The starting design is a 71-residue helical minibinder that rests mainly its first and third helices against the target, a DUF7878 domain-containing protein from a Chloroflexota bacterium.

Target sequence: MISIDFRDARIDGRRPTERHEVLLRIVARLVVTDDGTELFAESEFPIVELAQHLWRWLRVGAVNNSGFTYKSMESEQEDLLWFARESDGWSIGSADRKIAAGVRLEEIRTASERFVDRVSVEIPGSLGVPVRDVIVGS

Starting design: MLKREEYRKIKLNFFEAVLSGFSPEEIIELLSDVANKNLIFVVDKILENFGDNPDFAYSAREVKKRLEEQL

The predicted pose of the binder on its target:
């Protein structure tokens, strides 16, 4: 089963108090696994921003069977994580690298929901930074 | 092409300058070691992600306008 997780979340610099700081100063090692096997990992990943983008996709894009492209404000590369509909199911990738193929959309949706929930619970719990209003917006 | 960490530092410096009351001209001077194309990229991302914040949006638009006039 596909999982989107993070490890070693930390605050980069001073404690964030403003919305823009919460999006930018919380970084972690992003990890994609299949049944515990690591398929992809990347350090210094802005996991709160990713959670915000995934939450938006879960509400609209996933419902409409539309792809996902993580367009980070921190990168000129506009596909740091992507989900694409293909003839044999869905693929997950980063830039030109395909991480997984033939995945069911429901697996990706569940992994994304769990990731958003983990960020929403674990970052306030471990780092003391409220993130829910930033992720879901107002 | 700058790394994510470098763009993050530029964005954080921009936000701090706006919150400290720097004018667009002062922001450009503060960030004068950043190539114009990279600073334009940064302010475009700020407009896209923080366009509903009037102070950030105003400063980002004015900085972009001035940088484009230098081309």
């Amino acid at each position: 089963m596909i999982s989107i997780d993070f490890r070693d979340a930390r605050i980069d610099g001073r404690r964030p108090t403003e919305r823009h700081e919460v999006l930018l100063r919380i970084v972690a090692r992003l990890v994609v696994t299949d049944d515990g096997t690591e398929l992809f990992a990347e350090s210094e990943f802005p996991i709160v921003e990713l959670a915000q983008h995934l939450w938006r996709w879960l509400r609209v894009g996933a419902v409409n069977n539309s792809g996902f492209t993580y367009k980070s404000m921190e990168s000129e590369q506009e596909d740091l994580l992507w989900f694409a509909r293909e003839s044999d199911g869905w693929s997950i990738g980063s830039a030109d690298r395909k991480i997984a193929a033939g995945v069911r959309l429901e697996e990706i949706r569940t992994a994304s929901e769990r990731f958003v929930d983990r960020v929403s619970v674990e970052i306030p719990g471990s780092l003391g930074v409220p993130v829910r209003d930033v992720i879901v917006g107002s | 092409m700058l790394k994510r960490e470098e763009y993050r530092k530029i964005k954080l410096n921009f936000f701090e300058a706006v919150l400290s009351g720097f004018s667009p001209e002062e922001i450009i001077e503060l960030l004068s070691d950043v190539a114009n194309k990279n600073l334009i990229f940064v302010v475009d991302k700020i407009l896209e992600n923080f366009g509903d914040n009037p102070d950030f949006a105003y400063s980002a638009r004015e900085v972009k306008k001035r940088l484009e006039e230098q081309l």

All structures here are models, and every effect on binding is a prediction drawn from them. Binder helix 1 sets arginines against acidic target loops and nonpolar side chains against the target helix bearing His20 and Leu24. Helix 3 lies along the target loop from Lys71 to Glu76. Each mutant is compared with the parent sequence, the best design up to that point. Replaced residues always belong to the binder, and their contact partners to the target.

When Asn38 to Arg and Phe50 to Tyr are applied, contact with the target should weaken. In helix 3, Asn38 only grazes Glu76, whereas Phe50 nestles against His20, Leu23 and Met73. The mutant has no reliable placement. A hydroxyl may suit that largely nonpolar site poorly, although Arg38 could also contribute.

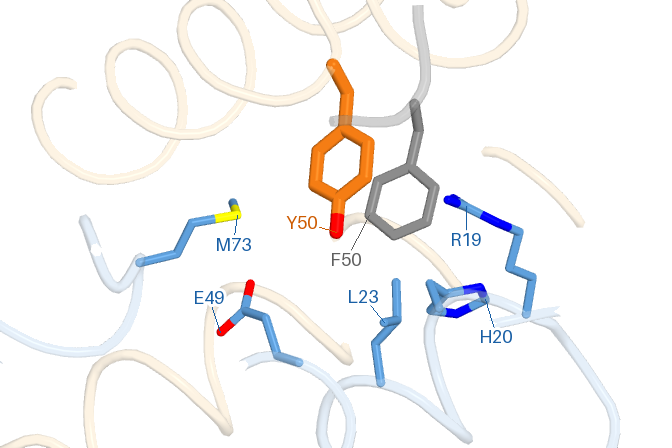
Phe50 to Tyr near target His20, Leu23 and Met73, with the old side chain gray, the new one orange and target residues blue. Throughout, dashed lines are the polar contacts of just the one model drawn; only those that persist from model to model count as bonds in the text.

On this prediction, Lys3 to Asp with Glu5 to Arg would make binding little different, and the parent sequence stays. Position 3, in the N-terminal loop, brushes Glu74 before and after. Glu5 in helix 1 lies near the like-charged Glu44, but Arg5 finds no lasting partner, so the charge reversal yields no salt bridge.

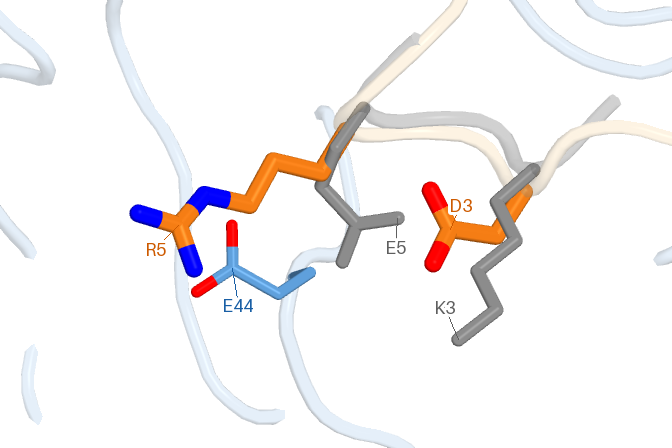
Glu5 to Arg and Lys3 to Asp, with target Glu44.

Engagement of the target by the mutant carrying Leu12 to Ile and Lys45 to Leu is predicted to wane. Leu12 in helix 1 rests on Leu24 and Arg25, and Lys45 in helix 3 lies against Met73, near Lys71. Although Leu45 removes a like charge, the model cannot place the mutant securely. Either side chain's new shape may fit less well.

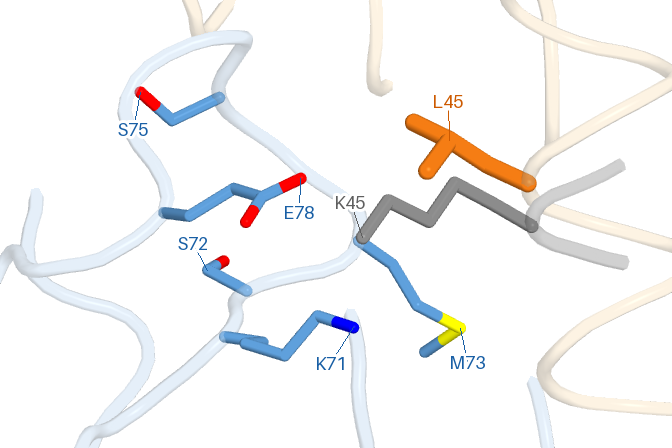
Lys45 to Leu beside target Lys71, Ser72 and Met73.

With Arg4 to Glu and Phe41 to Ser, the modeled hold on the target loosens. Arg4 in helix 1 forms a salt bridge with Glu42, hydrogen bonds to the Ser43 backbone and leans on Glu74. Phe41 in helix 3 covers Ser75 and Glu76. An acid among acids and the loss of a ring could each explain why no clear arrangement emerges.

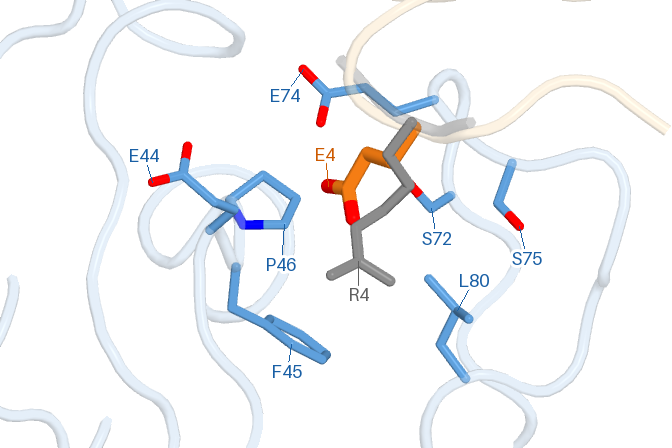
Arg4 to Glu, overlaid on the parent pose, near target Glu44, Phe45 and Glu74.

When Leu12 to Val and Glu48 to Asn are introduced, the interaction should weaken. Valine has less reach toward Leu24 and Arg25, and asparagine cannot reproduce the salt bridge from Glu48, in helix 3, to Lys71. Both losses are inferred, since the mutant's position is uncertain.

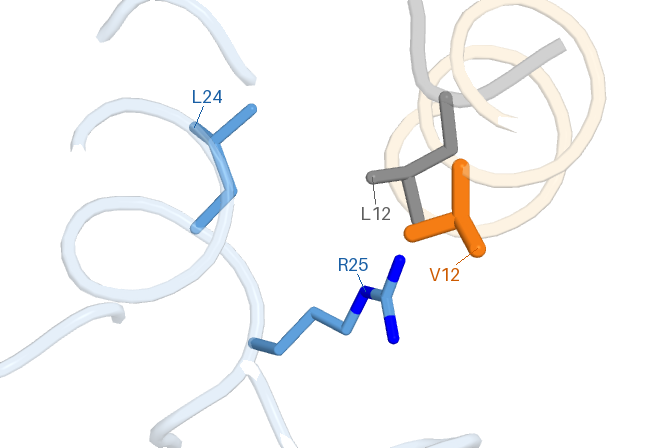
Leu12 to Val beside target Leu24 and Arg25.

Leu12 to Arg with Glu48 to Asp would, by this prediction, make binding weaker. Arg12 would bring positive charge to a nonpolar contact beside Arg25, while Asp48 keeps its charge but may fall short of Lys71. No dependable complex is available to test either idea.

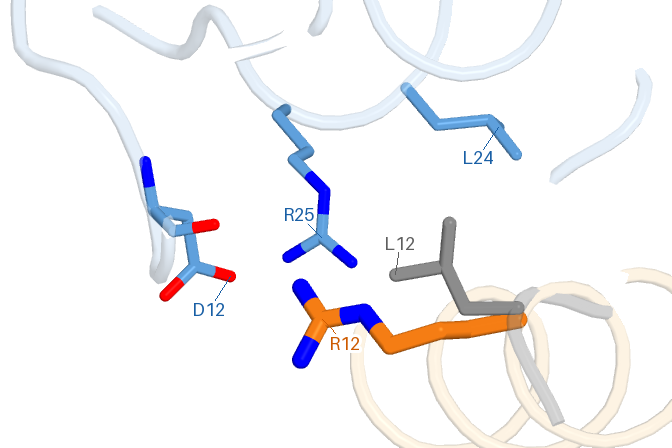
Leu12 to Arg, overlaid on the parent pose, with target Asp12, Leu24 and Arg25.

Predicted engagement wanes for the mutant combining Phe41 to Ala and Phe50 to Gln, and its docking is unresolved. Helix 3 gives up the ring over Ser75 and Glu76 and the ring against His20, Leu23 and Met73. A methyl group and a polar amide probably cover these surfaces poorly.

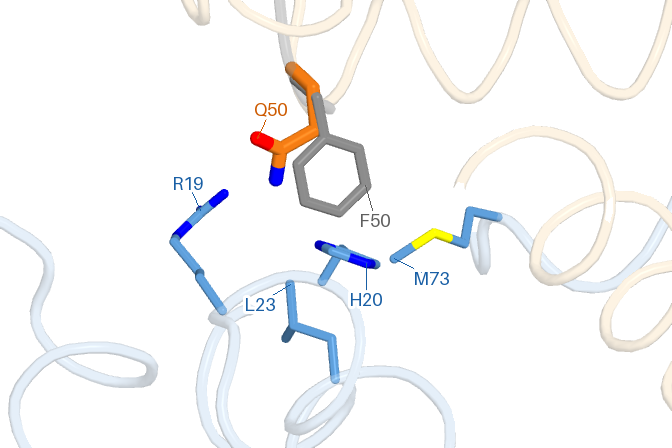
Phe50 to Gln, overlaid on the parent pose, among target Arg19, His20, Leu23 and Met73.

With Arg4 to Lys and Arg8 to Ile, the binder's computed hold loosens. Arg8 in helix 1 pairs with Asp12, Glu44 and Glu74 and lies along Leu24. Isoleucine cannot form salt bridges, and Lys4, though still positive, lacks the broad hydrogen-bonding head of arginine. Either could leave the mutant without a settled position.

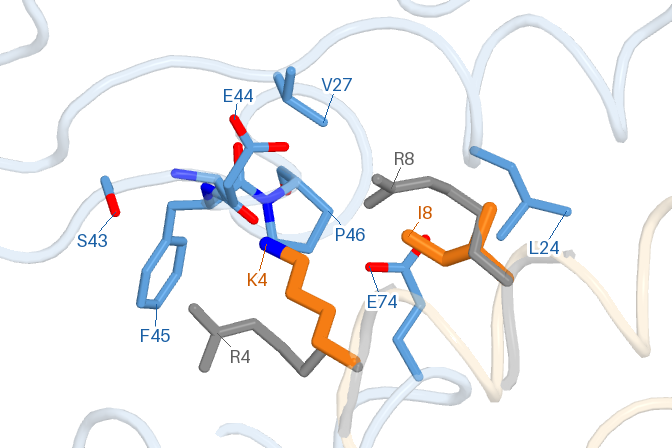
Arg8 to Ile and Arg4 to Lys, overlaid on the parent pose, near target Leu24, Ser43, Glu44 and Glu74.

When Leu12 to Phe and Phe15 to Lys are applied, contact should weaken. Phe15 in helix 1 sits on His20 and Leu24, next to the patch under Leu12. The new contacts cannot be read reliably, but a bulkier residue at 12 and a charge at 15 may both disturb this packing.

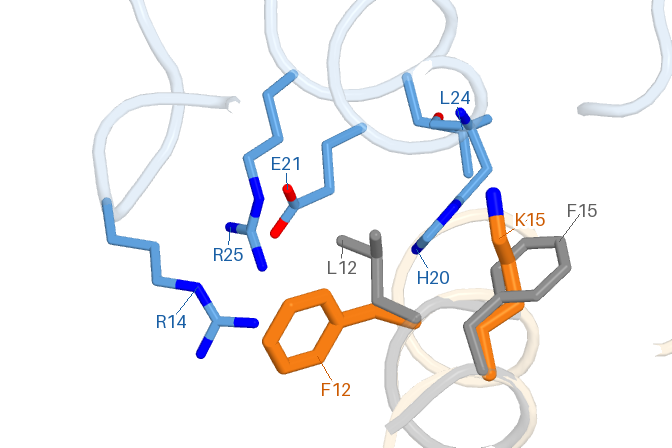
Leu12 to Phe and Phe15 to Lys, overlaid on the parent pose, with target His20, Leu24 and Arg25.

On this prediction, Arg8 to Met with Phe56 to Tyr would make binding weaker. Methionine might still reach Leu24 but offers the nearby acids no charge, and Tyr56 adds a hydroxyl to the helix 4 ring that touches His20. Lost salt bridges are a plausible cause, though the model gives no firm geometry.

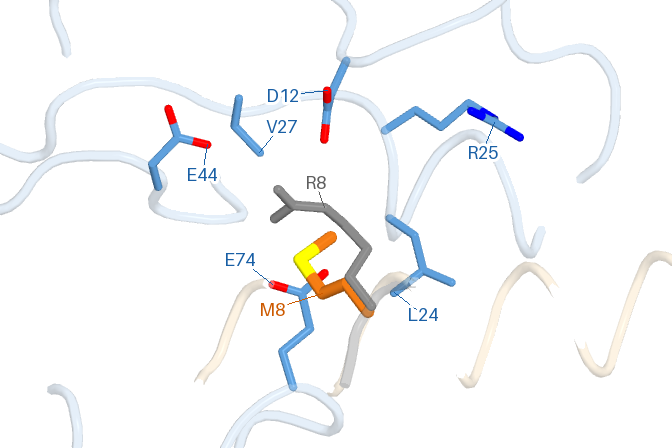
Arg8 to Met, overlaid on the parent pose, near target Asp12, Leu24, Glu44 and Glu74.

Engagement by the mutant with Glu5 to Arg and Glu16 to Val is expected to wane, and its placement is unclear. Valine cannot keep the salt bridge from Glu16, in helix 1, to Arg14. Because Arg5 is tolerated alongside Asp3, suspicion falls on Val16, although it is not tested alone.

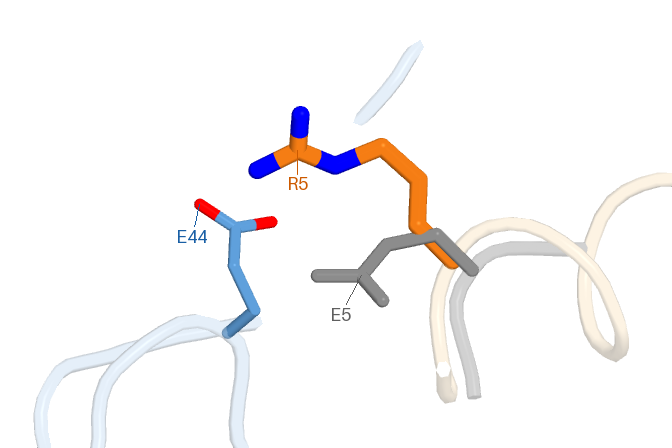
Glu5 to Arg beside target Glu44.

With Glu48 to Lys and Phe56 to Tyr, the predicted hold slackens. Lys48 would turn the attraction to Lys71 into repulsion, and Tyr56 again alters the ring beside His20. The complex is poorly defined, and the two effects cannot be separated.

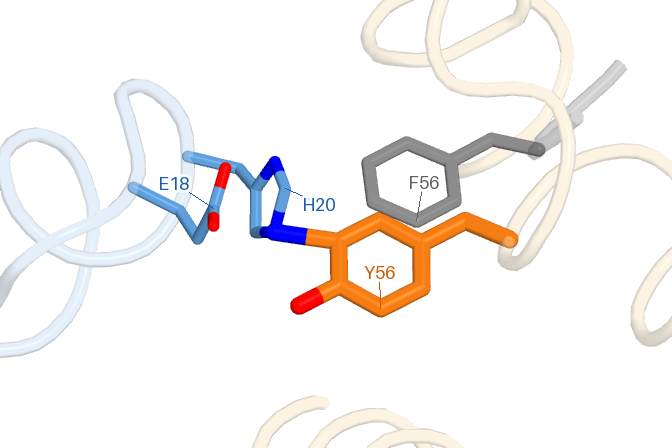
Phe56 to Tyr near target Glu18 and His20.

When Glu5 to Ser and Phe15 to Tyr are applied, contact with the target should weaken. Ser5 removes the like charge near Glu44, yet no trustworthy binding mode results. The Tyr15 hydroxyl may be hard to accommodate against His20 and Leu24.

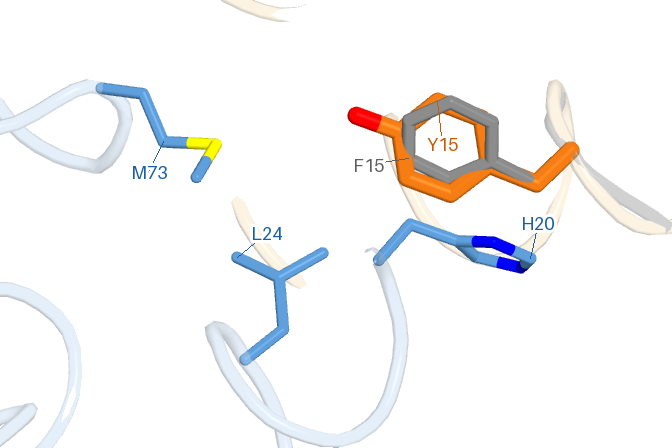
Phe15 to Tyr, overlaid on the parent pose, with target His20, Leu24 and Met73.

Lys3 to Ser with Glu25 to Asp would, on this prediction, make binding stronger, and this mutant becomes the parent sequence. Ser3 skims Glu74 just as lysine does, and position 25, in helix 2, has no persistent contact before or after. Their contacts do not explain the gain.

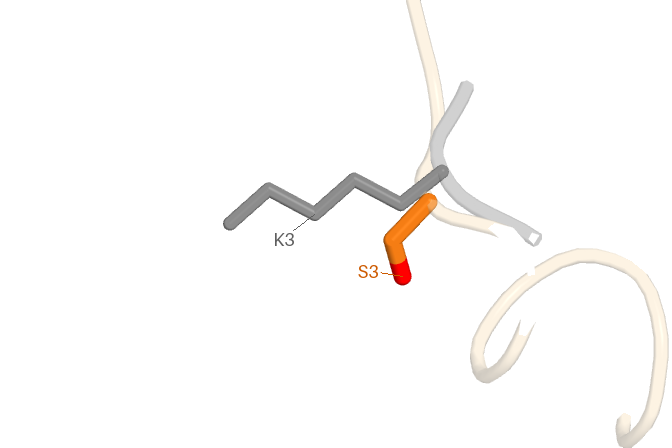
Lys3 to Ser, with no target residue close enough to be drawn.

Engagement by the mutant with Arg4 to His and Leu19 to His is predicted to fade. In the new parent, Arg4 pairs with Glu42, hydrogen bonds to the backbone of Ser43 and Glu44, and rests on Glu74 and Ser75. Leu19 in helix 1 hardly reaches His20. The mutant is not reliably docked, perhaps because a shorter, mostly neutral histidine cannot sustain the arginine's network.

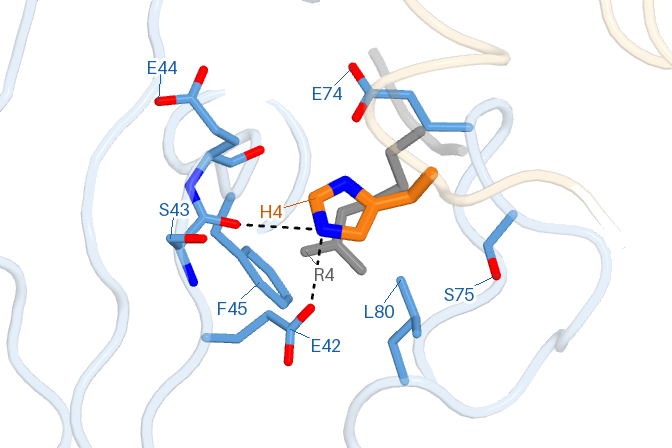
Arg4 to His near target Glu42, Ser43, Glu44 and Glu74.

With Met1 to Trp and Phe15 to Tyr, the modeled hold loosens greatly, leaving no credible pose. Met1, in the N-terminal loop, lies against Glu76, where tryptophan may be too bulky. Tyr15 again adds a hydroxyl near His20 and Leu24. The drop exceeds that of the earlier Tyr15 mutant, but both the accompanying replacement and the parent differ.

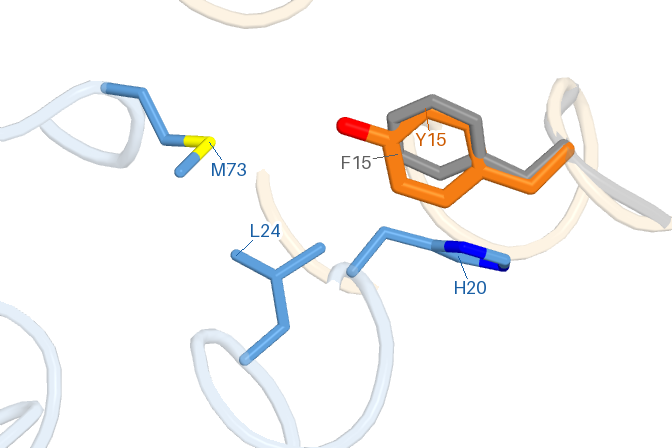
Phe15 to Tyr, overlaid on the parent pose, beside target His20, Leu24 and Met73.

When Met1 to Gly and Lys11 to Leu are applied, contact should strengthen greatly, and both replacements are kept. Gly1 retains only a faint touch on Glu76. In helix 1, Leu11 packs against Leu24, Met73 and Glu74 as lysine does, but gives up the hydrogen bond to the Met73 backbone. Elsewhere, Arg4 loses its bond to the Glu44 backbone, and Glu5 no longer sits close to Glu44. Leucine may suit the nonpolar surroundings better than a charged residue, though Gly1 and the eased repulsion could share the credit.

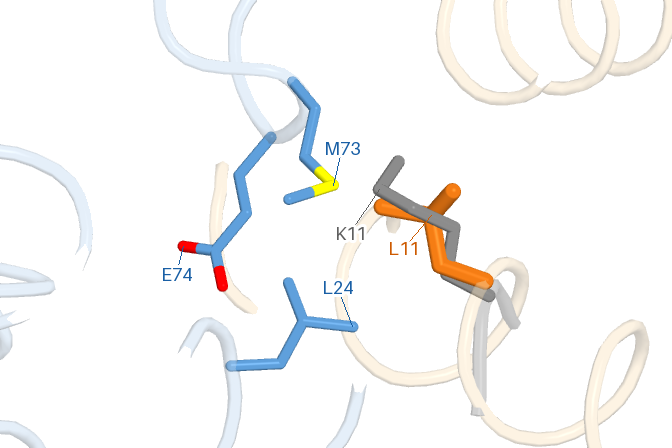
Lys11 to Leu against target Leu24, Met73 and Glu74.

The best design thus carries Met1 to Gly, Lys3 to Ser, Lys11 to Leu and Glu25 to Asp. It is predicted to bind far better than the starting design, through a confidently modeled interface.

Final design: GLSREEYRKILLNFFEAVLSGFSPDEIIELLSDVANKNLIFVVDKILENFGDNPDFAYSAREVKKRLEEQL

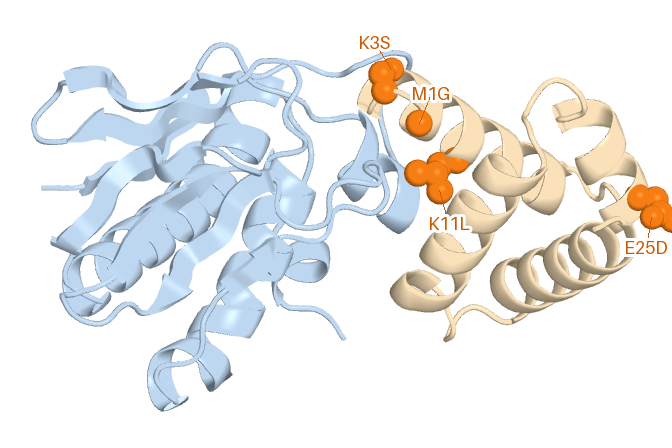
The final complex, with the target pale blue, the binder pale orange and side chains that differ from the start as orange spheres.

The predictions favor a nonpolar center bordered by complementary charges, although paired replacements leave each position's share uncertain. Binder Leu11, Leu12, Phe15, Phe50 and Phe56 cover the target surface formed by His20, Leu23, Leu24 and Met73. Binder Tyr7 and Phe41 lie on the target's Glu74 to Glu76 stretch, while Lys45 and Asn49 rest on Met73, and Asn49 makes a backbone hydrogen bond to target Arg19. Arginine is favored at binder position 4, facing Glu42, and at position 8, facing Asp12 and Glu74, and glutamate at position 16, facing Arg14. Glu48 also seems worth keeping, although its salt bridge to Lys71 is not among the final contacts. Small residues are compatible with positions 1 and 3. The models argue against replacing either arginine, reshaping Leu12, or exchanging the interface phenylalanines for smaller or more polar residues, even tyrosine.